The target is a polyketide cyclase from Alphaproteobacteria.

Target sequence: MHELSLTRLIDAPREKLFRAWTDPALIPQWFCPPPWGVSEAHTDVRTGGSTLIVMRGPEGQEFPNRGVYLEVIPNEKIVFTDAYTEAWVPSEKPFMTGILTFEEEEGKTRYTAIVRHWTAEDLAQHEAMGFEQGWGIATDQLEALVKRI

Starting antibody Fv, numbered sequentially along the heavy (H:) and light (L:) chains: VH: DVQLQESGPSLVKPSQTLSLTCSVTGDSSKLFYWSWIRKFPGNRLEYMGFVDIFGSTAYNPSLKSRISITRDTSKNQYYLDLNSVTTEDTATYYCANYLSEYWGQGTLVTVSA VL: DIVLTQSPATLSVTPGNSVSLSCRASQSIGDKLHWYQQKSHESPRLLIKYVDQRMSGIPSRFSGSGSGTDFTLSINSVETEDFGMYFCQQTDDGHITFGGGTKLEIK

Folding the sequences together gives this model.
Amino acid sequence: MHELSLTRLIDAPREKLFRAWTDPALIPQWFCPPPWGVSEAHTDVRTGGSTLIVMRGPEGQEFPNRGVYLEVIPNEKIVFTDAYTEAWVPSEKPFMTGILTFEEEEGKTRYTAIVRHWTAEDLAQHEAMGFEQGWGIATDQLEALVKRI
Amino acid sequence: DVQLQESGPSLVKPSQTLSLTCSVTGDSSKLFYWSWIRKFPGNRLEYMGFVDIFGSTAYNPSLKSRISITRDTSKNQYYLDLNSVTTEDTATYYCANYLSEYWGQGTLVTVSA
Amino acid sequence: DIVLTQSPATLSVTPGNSVSLSCRASQSIGDKLHWYQQKSHESPRLLIKYVDQRMSGIPSRFSGSGSGTDFTLSINSVETEDFGMYFCQQTDDGHITFGGGTKLEIK
């Protein structure tokens, strides 16, 4: 399996974590490590609904993350892939499928994020981009956000 | 784990460029940012700036006209260049990651005629 | 620039007693406030990130609180190994600054 994963026990209700991943007003507050930001967010949170998060760099670079939800279980699970766009149109170059779970654990949330890739090359490219620390920083920002909303 | 080690001159003359190297050993895939921080006599810390894995930088505005932070991914090294130094730039210089979870041991640089 | 003002500048305490260290920001920084410890002849060490997220390996006697402009680092039952300098740091909007520090010393 060509995957990367992160798990963290977060002292907040899973409803707040699910909201932070699904509310386009909240996504810009946590999703990108500095100096990167989110210039556009759209989430149609249902199976087959489209999602778009546009990352913008400090020099005006833009990287759209476009895809569809494969599975949405309110407050429990989100599965997203870039293999399709709206109306199940196949993408030209699928890169990953994300699997997010929010499990209640002794009044806290066990947050797990898994990213699966089609090839070992794509996994290696993702690792070389500093995914572990960048995603860890974003998760720190997520944890701080959900404790105050 | 990740280890960071500063290297470079311990003495620099005023008006010259201070150039330091940070060498990274261990699992460098755990680093997204490479930053420089300095500690002045009197225990004041100053965050100088960082460069990220994509080459994007953020510099302290008070240093922006004379600082450059660059990296060489093939050598697992990143660099500080501070132009036009004065005696006020005398400090212990540290390399670190973004929230400074990992720190080098620090290197004292004295700026003196 | 966002100025962080730490008080007191020096805090003398007998081991076993509890202390609170203050950090005040010149403008709201939300939750982007972090705490560092530096002992003599050592590199600084990150204790707490984002107000209250204790780093791995940091004893539970260290805790953080606050929001906006007013932040506190609390040390319950100070131990002899805790003496040294404490700095706050903010990372709001990408311009990063440190406070002037509080020296924690034995009474």

All structures and binding effects described here come from computation, not experiment.

The first mutant, H:p.Tyr33Asp in CDR-H1, is predicted to be very harmful and yields no reliable complex. In the parent, the best design so far, H:Tyr33 rests against Pro33, Pro34 and Ile137 (unprefixed residues are the target's) and hydrogen-bonds to the Pro34 backbone. A short, charged side chain probably suits this nonpolar patch poorly. The parent is retained.

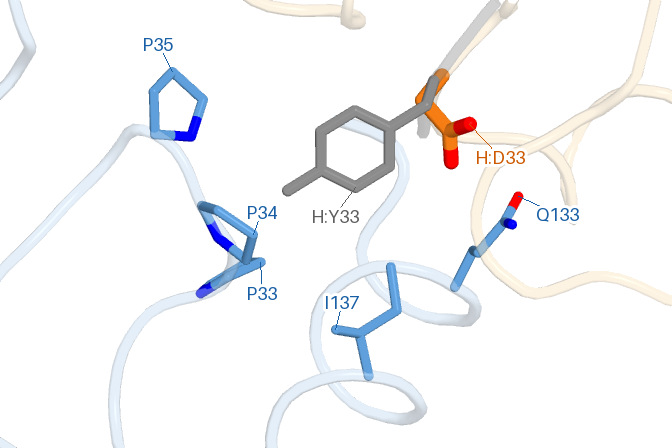
H:p.Tyr33Asp overlaid on the parent's pose near Pro33, Pro34 and Ile137, with the old side chain gray, the new one orange and target residues blue. Throughout, dashed lines are the polar contacts of just the one model drawn; the discussion ignores those that don't recur across predictions.

Together, H:p.Tyr33Met, L:p.Gly30Ser and L:p.Gly94Asn are predicted to be harmless, though no improvement. Methionine keeps the packing on Pro34 but gives up the tyrosine's other contacts. L:Ser30 grazes Arg148, and L:Asn94 in CDR-L3 reaches Pro35. Elsewhere, H:Asn97 gains a hydrogen bond to Gln133, while H:Phe54 leaves Trp36. Gains and losses may cancel, and the parent stays.

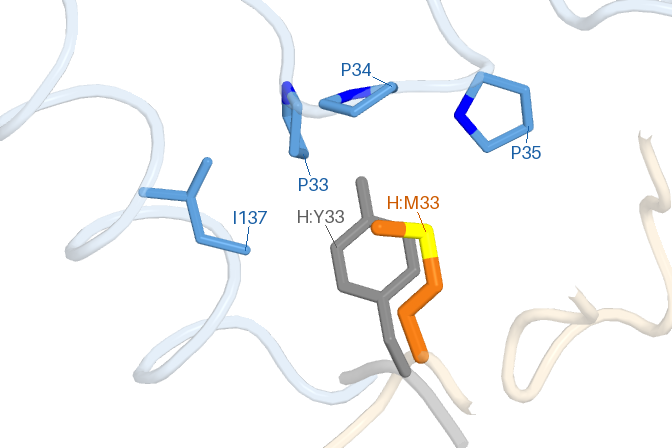
H:p.Tyr33Met beside Pro33, Pro34, Pro35 and Ile137.

With H:p.Ser29His, H:p.Asn97Arg and L:p.Gln53Asn, the modelled interaction gets much weaker, and the mutant is dropped. No dependable pose remains to show why. In the parent, both heavy-chain residues only brush the target, whereas L:Gln53 in CDR-L2 bonds to the Asp140 backbone and lies against Glu143. The shorter asparagine may fall short, or arginine may crowd the area near Gln133, but the effects cannot be separated.

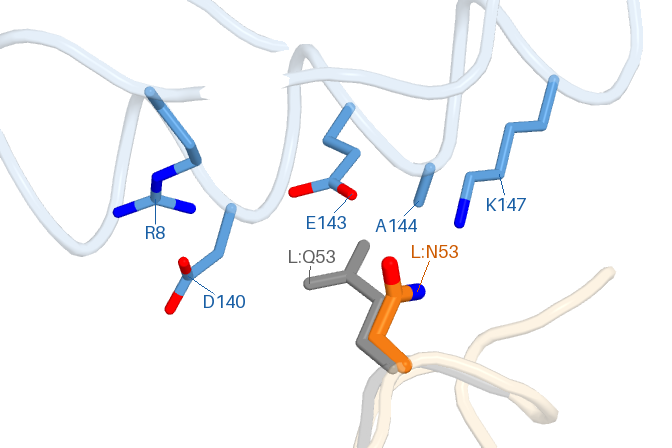
L:p.Gln53Asn overlaid on the parent's pose near Asp140 and Glu143.

H:p.Ser56Val in CDR-H2 is predicted to be helpful. Serine packs against Pro58 alone, while valine also reaches Trp36. Its compact, nonpolar branch plausibly covers these rings better than a hydroxyl does. This mutant becomes the parent.

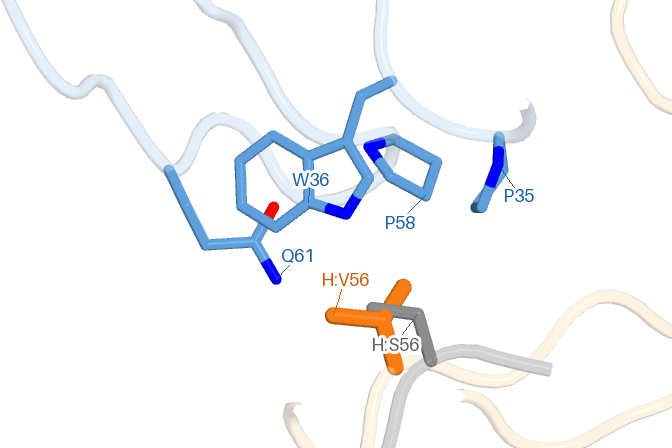
H:p.Ser56Val beside Trp36 and Pro58.

The CDR-H3 mutation H:p.Tyr98Ala makes the modelled interaction far weaker. The tyrosine lies against Pro34 and Ile137, and without it no credible pose emerges. A methyl group is presumably too small to cover this hydrophobic surface, and tyrosine is kept.

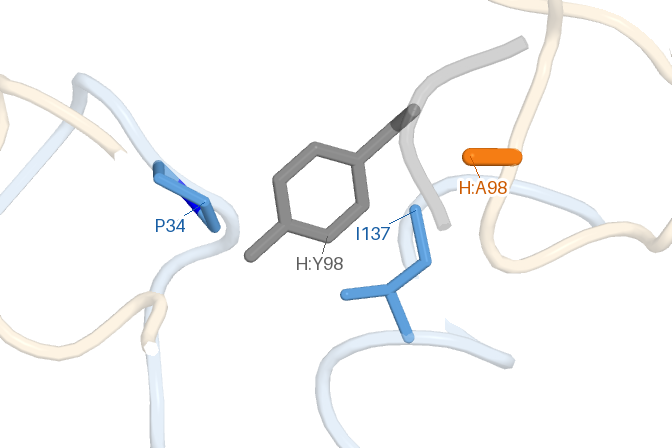
H:p.Tyr98Ala overlaid on the parent's pose near Pro34 and Ile137.

Combining H:p.Tyr33Met, H:p.Phe54Tyr and L:p.Asp31Asn is predicted to be highly harmful, leaving the pose uncertain. Methionine at H:33 was tolerated earlier, so suspicion falls on the other mutations. One adds a hydroxyl to a CDR-H2 ring that packs against Trp36 and Met129. The other removes the CDR-L1 charge that forms a salt bridge with Arg148. Either could be costly, and the parent is unchanged.

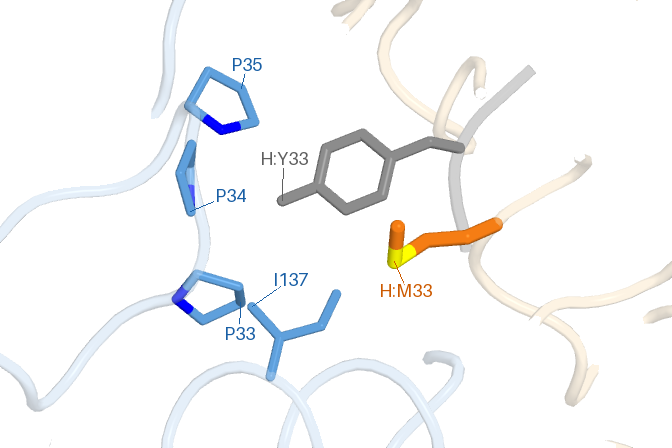
H:p.Tyr33Met near Pro33, Pro34 and Ile137.

For H:p.Ile53Ser with H:p.Val56Met, the modelled interaction gets weaker. H:Ser53 stays against Met129 and adds a hydrogen bond to its backbone. H:Met56 keeps Trp36 but trades Pro58 for Gln61. The longer side chain may overshoot the spot that valine fills, although serine's smaller packing surface could also matter. Neither is kept.

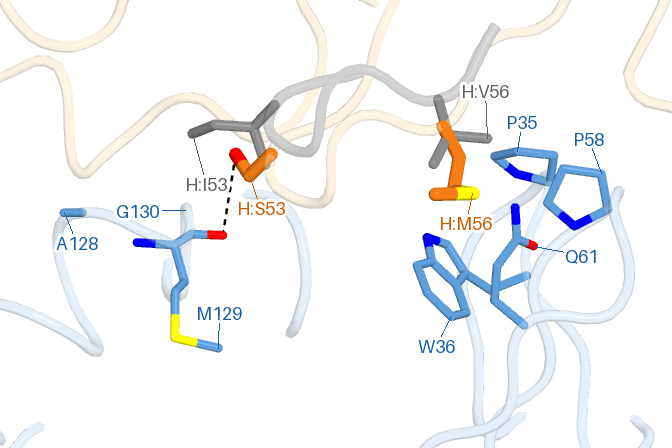
H:p.Val56Met and H:p.Ile53Ser with Trp36, Pro58, Gln61 and Met129.

The pair H:p.Tyr33Met and H:p.Ile53Thr is predicted to be helpful. Threonine is branched like isoleucine and still packs against Met129, while its hydroxyl can bond to that residue's backbone. H:Met33 touches Pro34, Pro35 and Gln133 only lightly. Gln133 gains hydrogen bonds with H:Asn97 and the H:Lys30 backbone, though H:Phe54 loses Trp36 and L:Tyr50 loses Ala144. The added polar contacts may outweigh the lost packing, but neither mutation is tested alone. Both enter the new parent.

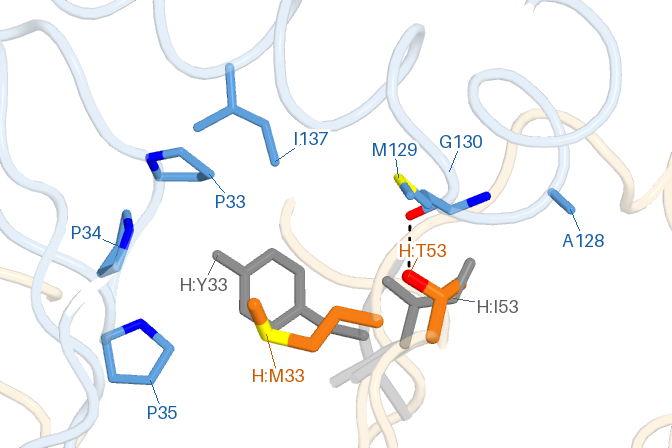
H:p.Tyr33Met and H:p.Ile53Thr with Pro34, Pro35 and Met129.

H:p.Asn97Thr in CDR-H3 leaves the modelled interaction weaker. The asparagine's hydrogen bond to Gln133 gives way to a marginal contact, probably because threonine's polar group has less reach. The H:Met33 backbone picks up a bond to Gln133, but H:Phe32 loses Gly130. The parent stands.

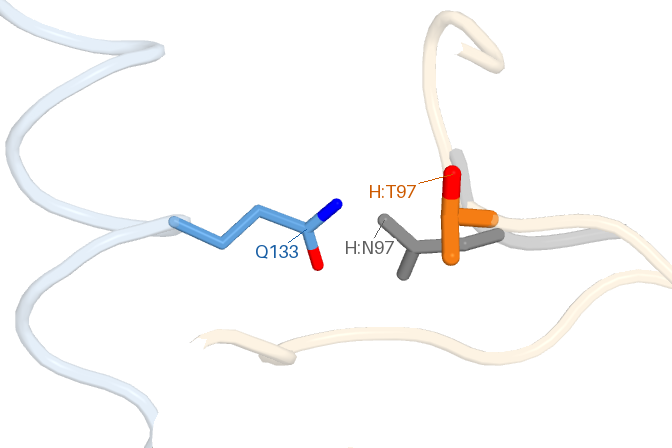
H:p.Asn97Thr beside Gln133.

The mutant carrying H:p.Leu31Tyr and H:p.Phe54Tyr has a much weaker modelled interaction and no well-defined pose. In the parent, H:Leu31 skims Gly130 and Gln133, and H:Phe54 rests on Met129. Both mutations add bulk and a hydroxyl, which may not fit here. Tyrosine at H:54 again accompanies a large predicted loss, although other mutations are present each time. The mutant is discarded.

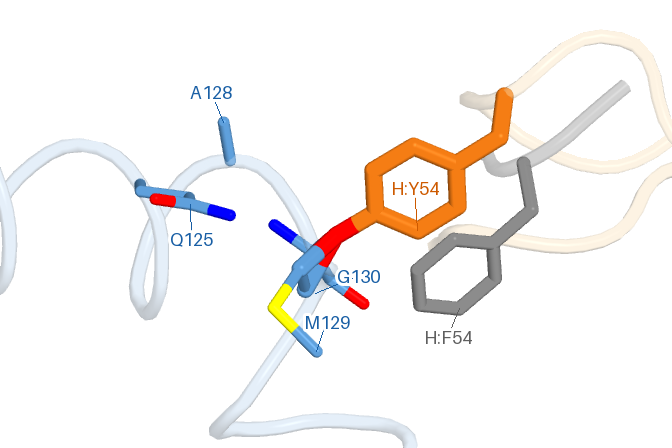
H:p.Phe54Tyr near Ala128, Met129 and Gly130.

H:p.Asn97Phe is predicted to be very harmful. The ring cannot replace the hydrogen bond to Gln133 and makes no lasting target contact. H:Phe32 also loses its packing on Gly130 and its backbone bond to Gln133, suggesting that the bulk disturbs CDR-H1. With the threonine and arginine mutants, this points to a need for a modest-sized amide, and asparagine stays.

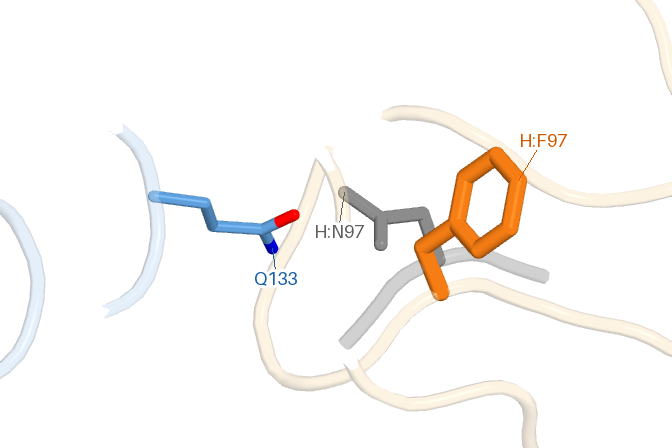
H:p.Asn97Phe near Gln133.

With H:p.Tyr98Trp, the modelled interaction gets weaker. Like tyrosine, tryptophan packs against Pro34 and Ile137 and keeps a backbone hydrogen bond to Gln133, so the contacts do not explain the loss. The larger ring may simply fit less well. Tyrosine is retained.

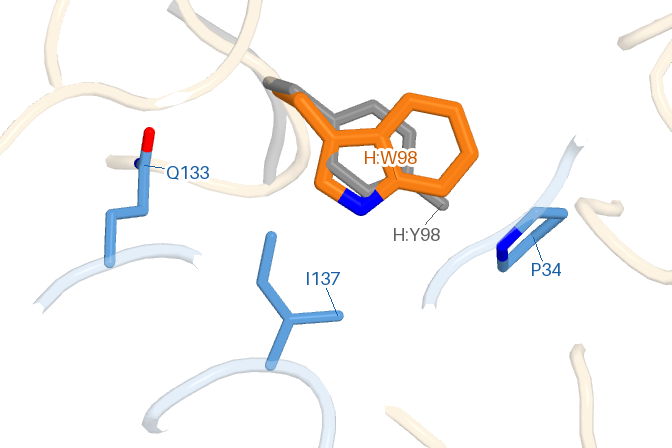
H:p.Tyr98Trp with Pro34, Gln133 and Ile137.

Introducing H:p.Val56Pro and L:p.Thr91Pro is predicted to be severely harmful, and no trustworthy pose results. The mutations replace the valine lying against Trp36 and Pro58 and a CDR-L3 threonine that grazes Pro34. Proline restricts the backbone and removes its amide hydrogen, so either loop could be distorted. The parent remains.

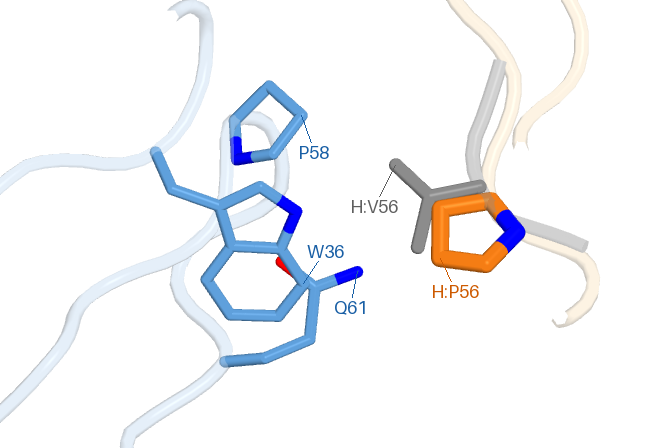
H:p.Val56Pro overlaid on the parent's pose near Trp36 and Pro58.

With H:p.Ser29Arg, H:p.Phe32Arg and L:p.Gly94Asn, the modelled interaction gets stronger. H:Arg29 has no stable target contact. H:Arg32 keeps the packing on Gly130 and the backbone bond to Gln133, but not the ring's packing on Pro33 and Gln133. Where glycine barely met Pro35, L:Asn94 packs against it and bonds to its backbone. H:Phe50 also gains Pro34, and H:Asp52 gains Pro35. Gln133 acquires a backbone bond from H:Met33 but loses those from H:Lys30 and H:Tyr98, and H:Thr53 no longer packs on Met129. A closer hold on the proline loop may explain the gain, although L:Asn94 also appeared in a neutral mutant and no mutation can be credited alone. All three are carried forward.

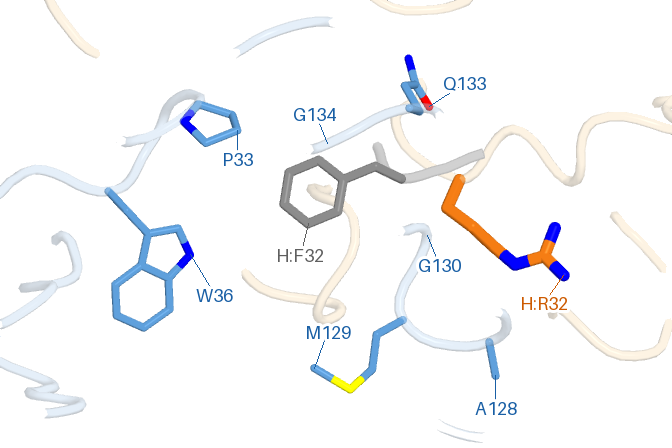
H:p.Phe32Arg with Pro33, Gly130 and Gln133.

This mutant is the best design overall, with a confidently modelled interface and a predicted interaction far stronger than at the start. It carries H:p.Ser29Arg, H:p.Phe32Arg, H:p.Tyr33Met, H:p.Ile53Thr, H:p.Ser56Val and L:p.Gly94Asn.

Final sequence: VH: DVQLQESGPSLVKPSQTLSLTCSVTGDSRKLRMWSWIRKFPGNRLEYMGFVDTFGVTAYNPSLKSRISITRDTSKNQYYLDLNSVTTEDTATYYCANYLSEYWGQGTLVTVSA VL: DIVLTQSPATLSVTPGNSVSLSCRASQSIGDKLHWYQQKSHESPRLLIKYVDQRMSGIPSRFSGSGSGTDFTLSINSVETEDFGMYFCQQTDDNHITFGGGTKLEIK

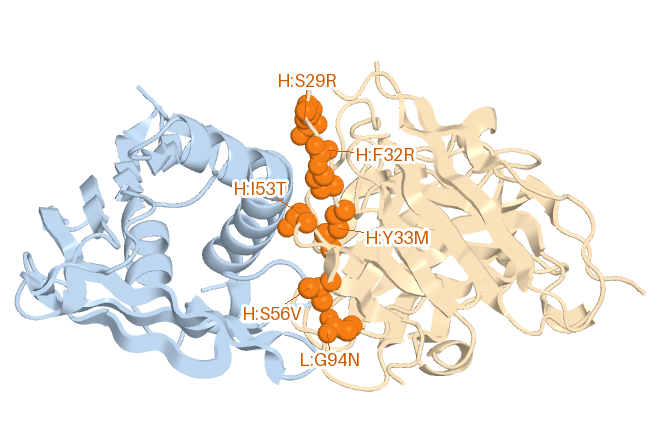
The final complex, with the target pale blue, the binder pale orange and side chains that differ from the start as orange spheres.

The predictions favor nonpolar cover for Pro34, Pro35, Trp36, Pro58 and Ile137: tyrosine at H:98, compact valine at H:56, phenylalanines at H:50 and H:54, and methionine or tyrosine at H:33. Polar groups complement this packing, with H:Asn97 and the CDR-H1 backbone bonding to Gln133, H:Asp52 to Trp36, and H:Thr53 and L:Asn94 to the backbones of Met129 and Pro35. Along the helix spanning Asp140 to Arg148, the models retain L:Tyr50 for packing, L:Gln53 for a hydrogen bond, and salt bridges from L:Lys49 to Asp140 and L:Asp31 to Arg148, though none is tested in isolation.

The predictions argue against aspartate at H:33, alanine or tryptophan at H:98, and threonine or phenylalanine at H:97. With less certainty, since they appear only in combinations, they also disfavor tyrosine at H:54, methionine or proline at H:56, proline at L:91 and loss of the charge at L:31.